Engineer: The target is a deaminase from Bacillales, possibly just one domain of it: MTKQVVWTNDAPQPVGQYSPATRYGNLLVVGGNGPINHNTGEVVRGNFKEEARLTLKNMQAVIEAGGSSLSNVLKVTVYLANIKDFDEFNEVYSEFFPDVKSAPTRAVVGVAGLWGGISVETECLAVVNEE

The starting antibody Fv is: VH: EVKLEESGGGLVQPGGSMKLSCAASGFTVGNKIFDWVRQSPEKGLEWVAEILSKSFNYAIHYAESVKGRFTVSRDDSKSSVYLQMNSLRAEDTGIYYCSGGTMTYWGQGTLVTVSA VL: QVVLTQSPGIMSASPGEKVTITCSASSSVNMIYWFQQKPGTSPKLWIYSTYSLASGVPARFRGSGSGTSYSLTISRMEAEDAATYYCQQDTLDSTTFGGGTKLEIK

Folding the sequences together gives this model.
């Protein structure tokens, strides 16, 4: 098996030395996603929930391009520019992962800053189930 | 619709006590951070205290100017936040706002006047 | 504790004029929040996390800055923009506001 790069027009395009996701076997590794309009490449400056929702939608688009789905996510890592947005993030997050019994593992951390002055960034690990 | 409504303000003498209430509606109170912010012509907006959500184990922080004199609390079953103010001073005079959701939502304020 | 110093304290602008309000921090901060307040009303969150416009805020508003130096800019002043603007910083255990900038329409 060899490493494969995942690419899609349905999520923001890379602007540097990174891939949207990589795949090895059934393991899908999805890079950081932020509140970027994938058609314009511009950071969306909305309220926090609007930014969080767009961030998770972008991550979902990459997951799907990799042959996986939200139900097959193993782990989500969340980076918040302000950790006090944790509860507002959880409200939006539950729109994407509504079933507590099958939710992926998760870490949420407050950070000193995110590229582009964005309020939230997410990454994940997922599996591709082949039948 | 989200609403915050402060009550309990009024006239009080220096050294006296007063308890402010903030009634919240239109959202789940237990997952919200609340702040008390006061305003006077001399100082503008001044943060007083915060009480964090359940996710942060209800941590409480105070401005240095009120530490030891004021106590913030919450009762999520009554959708209410409280500010107990003791040993009041003239410089505590102002409009007291309750603010929720990391200062996204604000009440209309309640006036506290500390005067002899 | 971080002290926020706003400049100017009071200013006037004509309709259509570009307006810049500054907020200086006594030590480096991650981000600044901006609030608008009109007489007789409660403050409103105006700019979230340095750059992001709160819901309903007109696109003529812009936040910028980093470290110890931050600003709120209005590209073209309108009469409804006359208000007092406060900057605010938020840490895990404390919050501070700037002294405010009263913006008046000429």
């Amino acid at each position: 098996m060899t490493k494969q790069v995942v690419w899609t027009n349905d999520a923001p395009q890379p602007v540097g030395q990174y891939s949207p996701a990589t795949r090895y076997g059934n393991l899908l590794v999805v890079g950081g996603n932020g509140p970027i309009n994938h058609n314009t490449g511009e950071v969306v400056r909305g309220n926090f929930k609007e930014e969080a929702r767009l961030t998770l939608k972008n991550m979902q688009a990459v997951i799907e391009a990799g042959g996986s789905s939200l139900s097959n996510v193993l782990k989500v890592t969340v980076y918040l520019a302000n950790i006090k947005d944790f509860d507002e993030f959880n409200e939006v997050y539950s729109e994407f992962f509504p079933d507590v019994k099958s939710a992926p593992t998760r870490a949420v951390v407050g950070v000193a800053g995110l590229w582009g002055g964005i309020s939230v960034e997410t990454e994940c690990l997922a599996v591709v189930n082949e039948e | 619709e989200v609403k915050l409504e402060e009550s309990g303000g009024g006239l009080v003498q220096p050294g006296g006590s007063m308890k402010l209430s903030c009634a919240a509606s239109g959202f789940t109170v237990g997952n919200k951070i609340f702040d008390w912010v006061r305003q006077s012509p001399e100082k503008g907006l001044e943060w007083v205290a915060e009480i964090l959500s359940k996710s942060f184990n209800y941590a409480i922080h105070y401005a240095e100017s009120v530490k030891g004199r004021f106590t913030v609390s919450r009762d999520d079953s009554k959708s209410s936040v409280y500010l107990q103010m003791n040993s009041l001073r003239a410089e505590d005079t102002g409009i007291y706002y309750c603010s929720g959701g990391t200062m996204t939502y604000w009440g209309q304020g309640t006036l506290v006047t500390v005067s002899a | 504790q971080v002290v926020l110093t706003q400049s100017p304290g009071i200013m006037s602008a004509s309709p259509g004029e570009k307006v810049t309000i500054t907020c200086s921090a006594s030590s480096s901060v991650n981000m600044i929040y901006w609030f608008q307040q009109k007489p007789g009303t409660s403050p409103k969150l105006w700019i979230y996390s340095t750059y992001s416009l709160a819901s309903g805020v007109p696109a003529r508003f812009r936040g910028s800055g980093s470290g110890t130096s931050y600003s709120l800019t209005i590209s073209r002043m309108e009469a409804e923009d006359a208000a007092t603007y406060y900057c605010q910083q938020d840490t895990l255990d404390s919050t501070t506001f700037g002294g405010g900038t009263k913006l008046e329409i000429k």

Analyst: Every structure and outcome here is computed, and none is measured.

Engineer: Numbering each chain sequentially, with H: for heavy, L: for light and no prefix for the target, what does H:T102->V do?

Analyst: The threonine in CDR-H3 rests against K84, and replacing it leaves predicted binding about level. Valine keeps that contact, and L:D90 gains a hydrogen bond to N82. The hydroxyl seems dispensable, but the starting design stays.

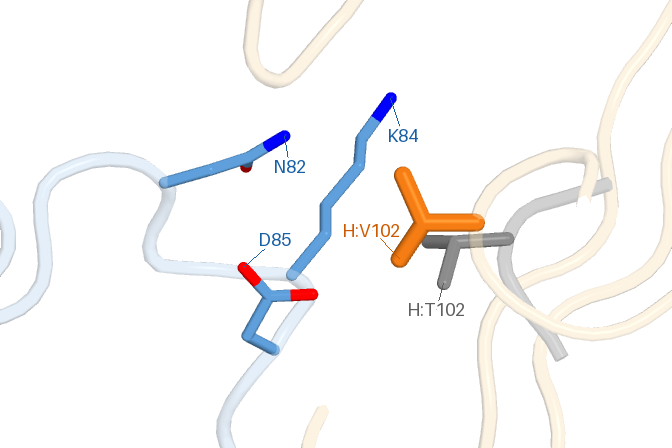
H:T102->V beside N82, K84 and D85, with the old side chain gray, the new one orange and the target blue. Throughout, dashed lines are the polar contacts of just the one model drawn; only those that persist from model to model count as bonds in the text.

Engineer: And next door, H:G101->T?

Analyst: The glycine has no lasting contact with the target. The mutation is a predicted gain and gives the best design so far. Threonine packs against the helical residue E88, probably filling space that glycine leaves empty.

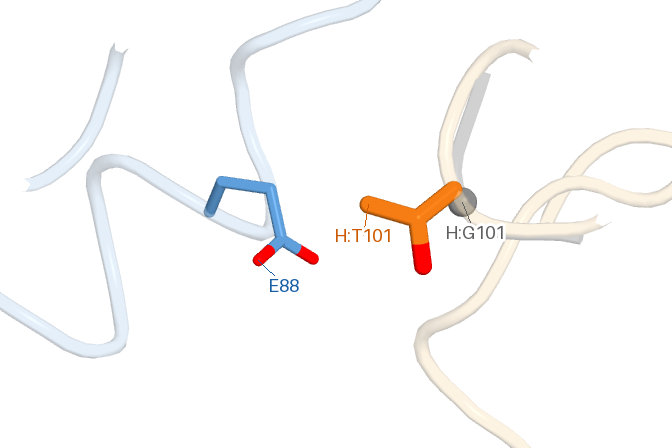
H:G101->T near E88.

Engineer: With H:T101 in place, what about H:L52->F/L:M31->Q/L:A54->I?

Analyst: H:L52 grazes K84, L:M31 lies against A81 and N82, and L:A54 makes no stable contact. The variant scores about even with the best design so far and is set aside. Phenylalanine packs against K84, glutamine only brushes A81 and N82, and isoleucine stays clear. Firmer packing on one side may offset looser packing on the other.

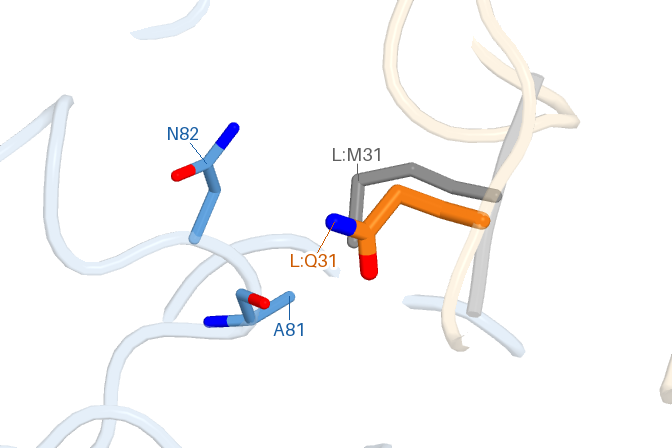
L:M31->Q near A81 and N82.

Engineer: How does H:F56->V/L:Y33->G/L:L92->T fare?

Analyst: H:F56 covers I83, K84 and F86, L:Y33 hydrogen-bonds to N82, and L:L92 skims I83 and K84. The predicted loss is large. No reliable binding arrangement emerges, so new contacts can't be described. Removing two aromatic rings may strip away too much surface, though no single mutation can be blamed.

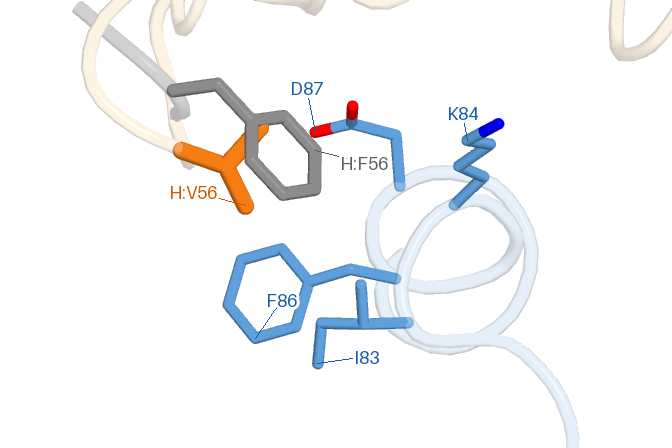
H:F56->V with I83, K84, F86 and D87.

Engineer: And H:F56->D alone?

Analyst: This replaces the same CDR-H2 ring over I83, K84 and F86, and the variant is predicted to bind far worse. Aspartate loses that packing and sits close to D87. It likely pays twice, by uncovering a hydrophobic patch and by bringing two negative charges together.

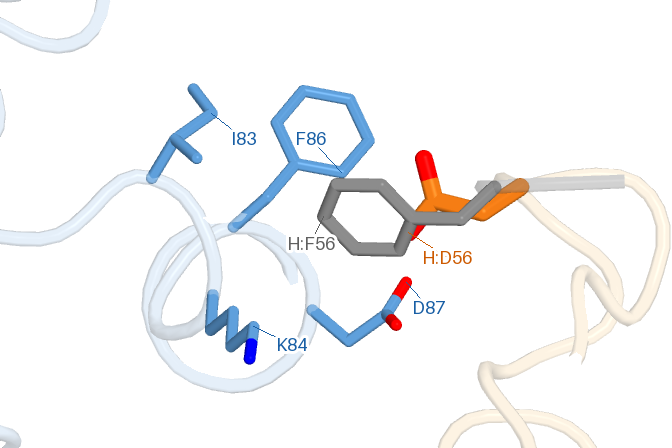
H:F56->D with I83, K84, F86 and D87.

Engineer: What happens with L:L92->I?

Analyst: The CDR-L3 leucine only just reaches I83 and K84. Predicted binding hardly moves, so leucine stays. Isoleucine leans more firmly on K84, but the two similar hydrophobic side chains appear to serve equally well.

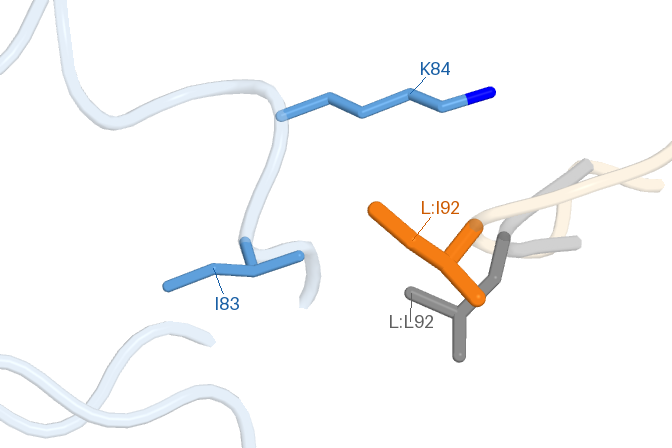
L:L92->I beside I83 and K84.

Engineer: What about H:T101->G/H:T102->V/L:M31->L?

Analyst: H:T101 contacts E88, H:T102 contacts K84, and L:M31 contacts A81 and N82. The combination is predicted to impair binding. Glycine gives up E88, valine touches K84 and D85, and leucine keeps only A81. L:Y48 also trades its hydrogen bond to D85 for bonds to the G46 and N47 backbone. Undoing the earlier gain at H:101 is a plausible cause, although the other mutations may contribute.

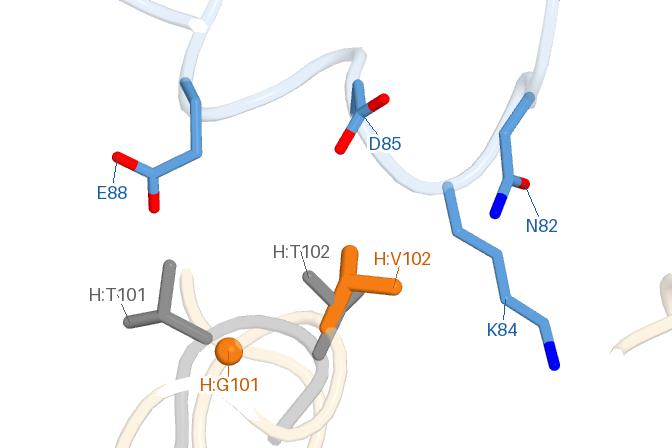
H:T102->V and H:T101->G with N82, K84, D85 and E88.

Engineer: And H:F56->H/H:T102->N/L:Y33->R?

Analyst: The original residues supply, in order, the packing over I83, K84 and F86, a contact with K84, and the hydrogen bond to N82. This variant scores below the best design so far. Histidine retains only I83, asparagine still meets K84, and arginine finds no steady partner. L:M31 also slips off A81. Reduced hydrophobic cover and the missing N82 bond could both matter.

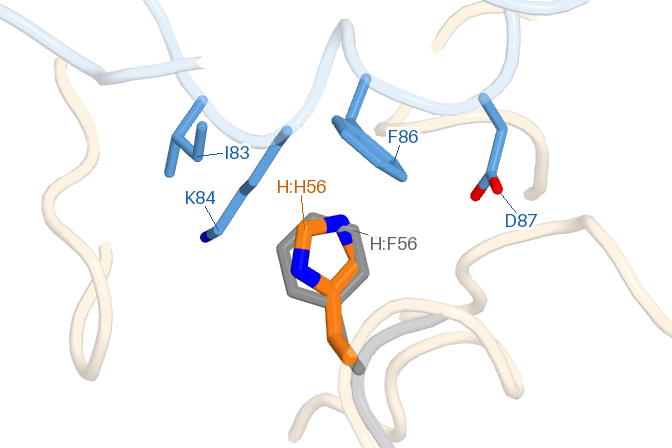
H:F56->H with I83, K84, F86 and D87.

Engineer: What does L:M31->F change?

Analyst: The CDR-L1 methionine rests on the loop residues A81 and N82. The prediction is essentially unchanged, and methionine is kept. Phenylalanine covers the same pair, while L:N30 loses a hydrogen bond to the V111 backbone. There seems to be room for a ring, but no net reward.

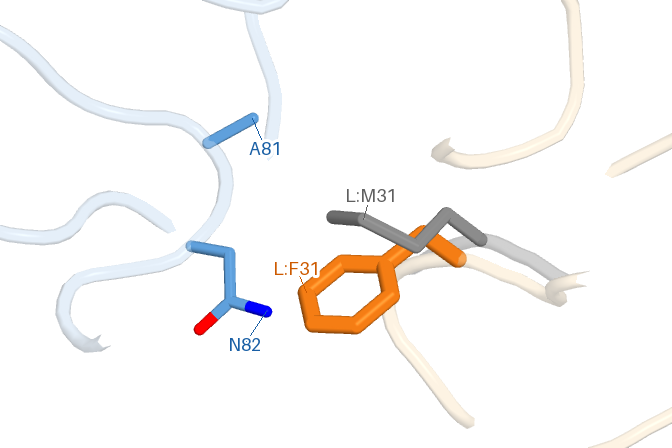
L:M31->F beside A81 and N82.

Engineer: How about L:L53->Q?

Analyst: This CDR-L2 leucine lightly brushes R45, G46 and N47. There is no clear predicted change, so it stays. Glutamine is just as marginal there, which may explain why its polarity matters little.

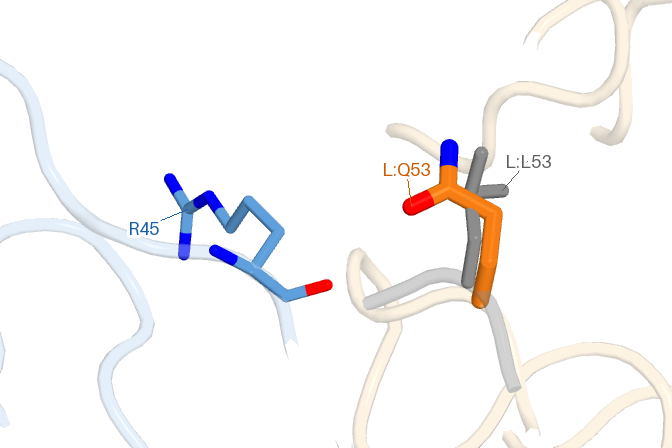
L:L53->Q near R45.

Engineer: And H:L52->I?

Analyst: The leucine makes only glancing contact with K84. The swap is a predicted loss. Isoleucine grazes K84 too, so the contacts don't explain it. Branching nearer the backbone might suit CDR-H2 less well, but that is conjecture.

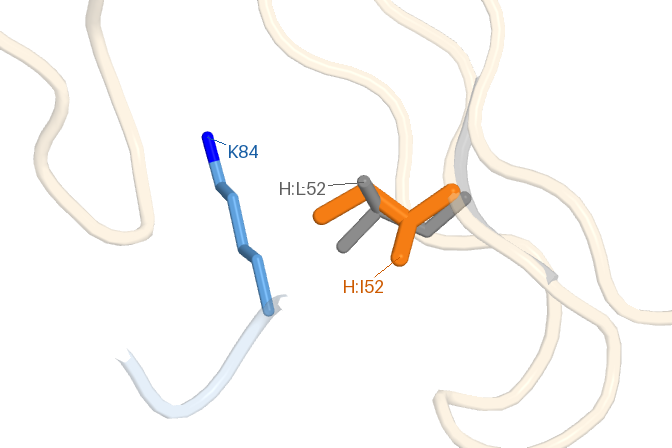
H:L52->I near K84.

Engineer: What comes of L:Y33->N/L:Y48->E/L:S52->T?

Analyst: L:Y33 bonds to N82. The framework residue L:Y48 lies against F48 and S119 and hydrogen-bonds to D85, while L:S52 touches R45 and G46 and bonds to E51. The variant is predicted to bind worse. Asparagine loses N82, glutamate scarcely reaches N47, and threonine keeps the packing without the E51 bond. E88 also loses its salt bridge with H:K32 and its contact with H:T101. The shorter replacements for the tyrosines probably can't span the gap, and the loosening seems to extend to the heavy chain.

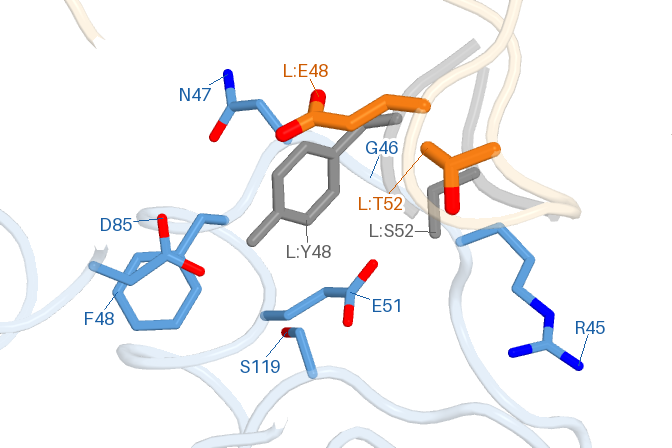
L:S52->T and L:Y48->E with R45, G46, N47, F48, E51, D85 and S119.

Engineer: What about H:N31->L/H:S53->P/L:Y51->S?

Analyst: H:N31 touches D87 and hydrogen-bonds to E91, H:S53 bonds to D87, and L:Y51 lies on R45 and G117. Together the mutations impair predicted binding. All three replacements barely reach those partners. L:N30 loses its bonds to the V111 and A112 backbone, and L:Y48 shifts from F48 toward G46 and N47. Leucine and proline have no side-chain donors for the acidic helix, and serine is much smaller than tyrosine, so each may share the cost.

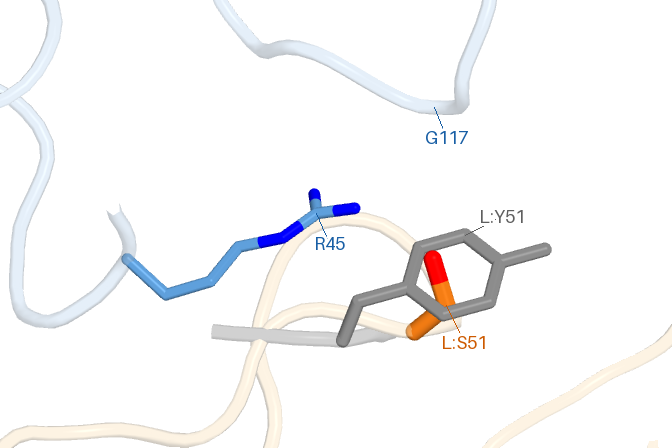
L:Y51->S with R45 and G117.

Engineer: And H:I33->Y?

Analyst: The CDR-H1 isoleucine sits against K84. The variant scores below the best design so far. Tyrosine still packs there, but H:T102 no longer does, suggesting that the bulkier ring crowds its neighbor away.

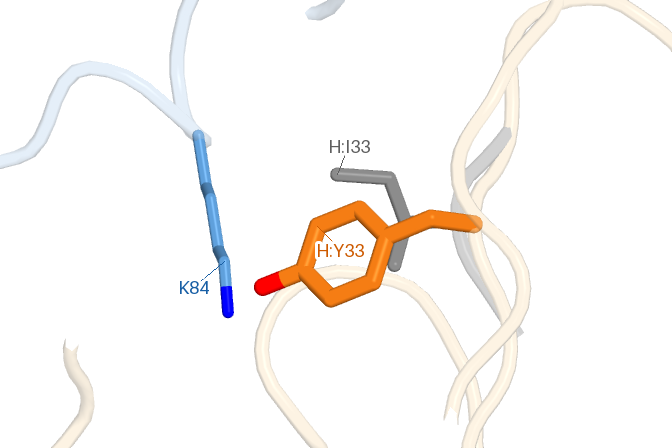
H:I33->Y beside K84.

Engineer: How does H:L52->F/L:M31->Q/L:A54->V do?

Analyst: As before, H:L52 skims K84, L:M31 rests on A81 and N82, and L:A54 has no steady contact. This combination is predicted to improve binding and becomes the best design so far. Phenylalanine packs against K84, glutamine touches A81 and hydrogen-bonds to its backbone, and valine just reaches G46. L:Y48 bonds to the G46 and N47 backbone, and H:K32 is no longer near the like-charged K49, though L:N30 loses its bonds to V111 and A112.

Only valine in place of isoleucine at L:54 separates this from the earlier, neutral combination. The smaller residue may let the light chain settle differently, but it is never tested alone. The L:Y48 shift is not sufficient by itself, since it also appears in losing variants.

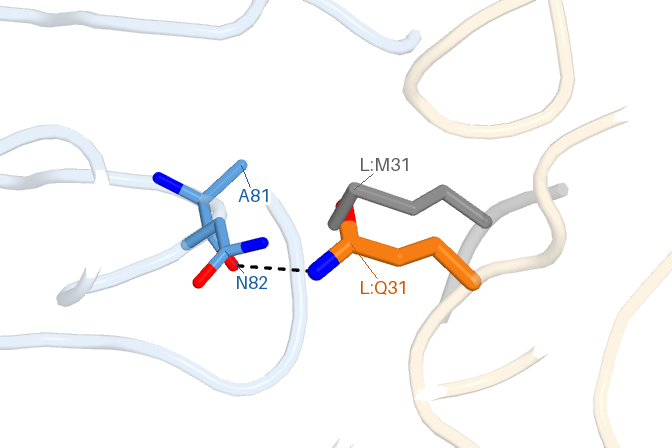
L:M31->Q with A81 and N82.

Engineer: Which design is best overall?

Analyst: That one, carrying H:L52->F/H:G101->T/L:M31->Q/L:A54->V. It is predicted to bind far better than the start, with moderate confidence in the modelled interface. Its sequence is: VH: EVKLEESGGGLVQPGGSMKLSCAASGFTVGNKIFDWVRQSPEKGLEWVAEIFSKSFNYAIHYAESVKGRFTVSRDDSKSSVYLQMNSLRAEDTGIYYCSGTTMTYWGQGTLVTVSA VL: QVVLTQSPGIMSASPGEKVTITCSASSSVNQIYWFQQKPGTSPKLWIYSTYSLVSGVPARFRGSGSGTSYSLTISRMEAEDAATYYCQQDTLDSTTFGGGTKLEIK

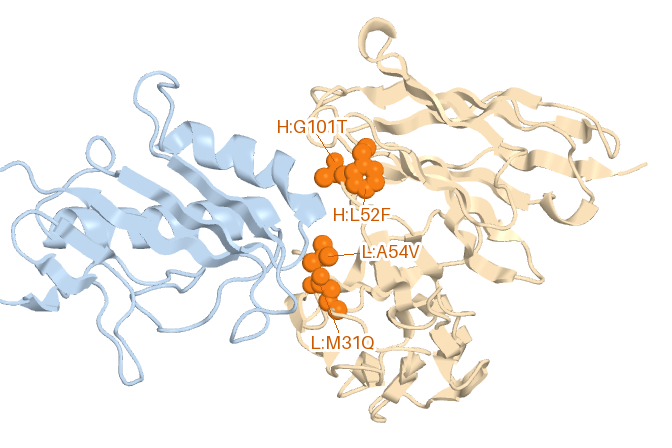
The final complex, with the target pale blue, the binder pale orange and the side chains that differ from the start as orange spheres.

Engineer: So what does this target want from a binder?

Analyst: The predictions favor a close fit around the helix from I83 to E91. K84 is central, forming salt bridges with H:E50 and L:D90 while H:I33, H:F52 and H:T102 pack around it. I83 and F86 suit a hydrophobic ring at H:56. The acidic face suits hydrogen-bond donors and positive charge: H:S53 and H:S55 for D87, H:N31 for E91, and H:K32 for E88 and E91. Threonine at H:101 adds useful packing on E88.

On the neighboring loops, the favored design has glutamine at L:31 for the A81 backbone, and tyrosines at L:33 for N82, L:48 for G46, N47 and E51, and L:51 for G117. Those tyrosines are replaced only in combinations, so their individual worth is uncertain. The predictions argue against an acid at H:56, a bulky ring at H:33, isoleucine at H:52, and removing several aromatic or hydrogen-bonding side chains at once.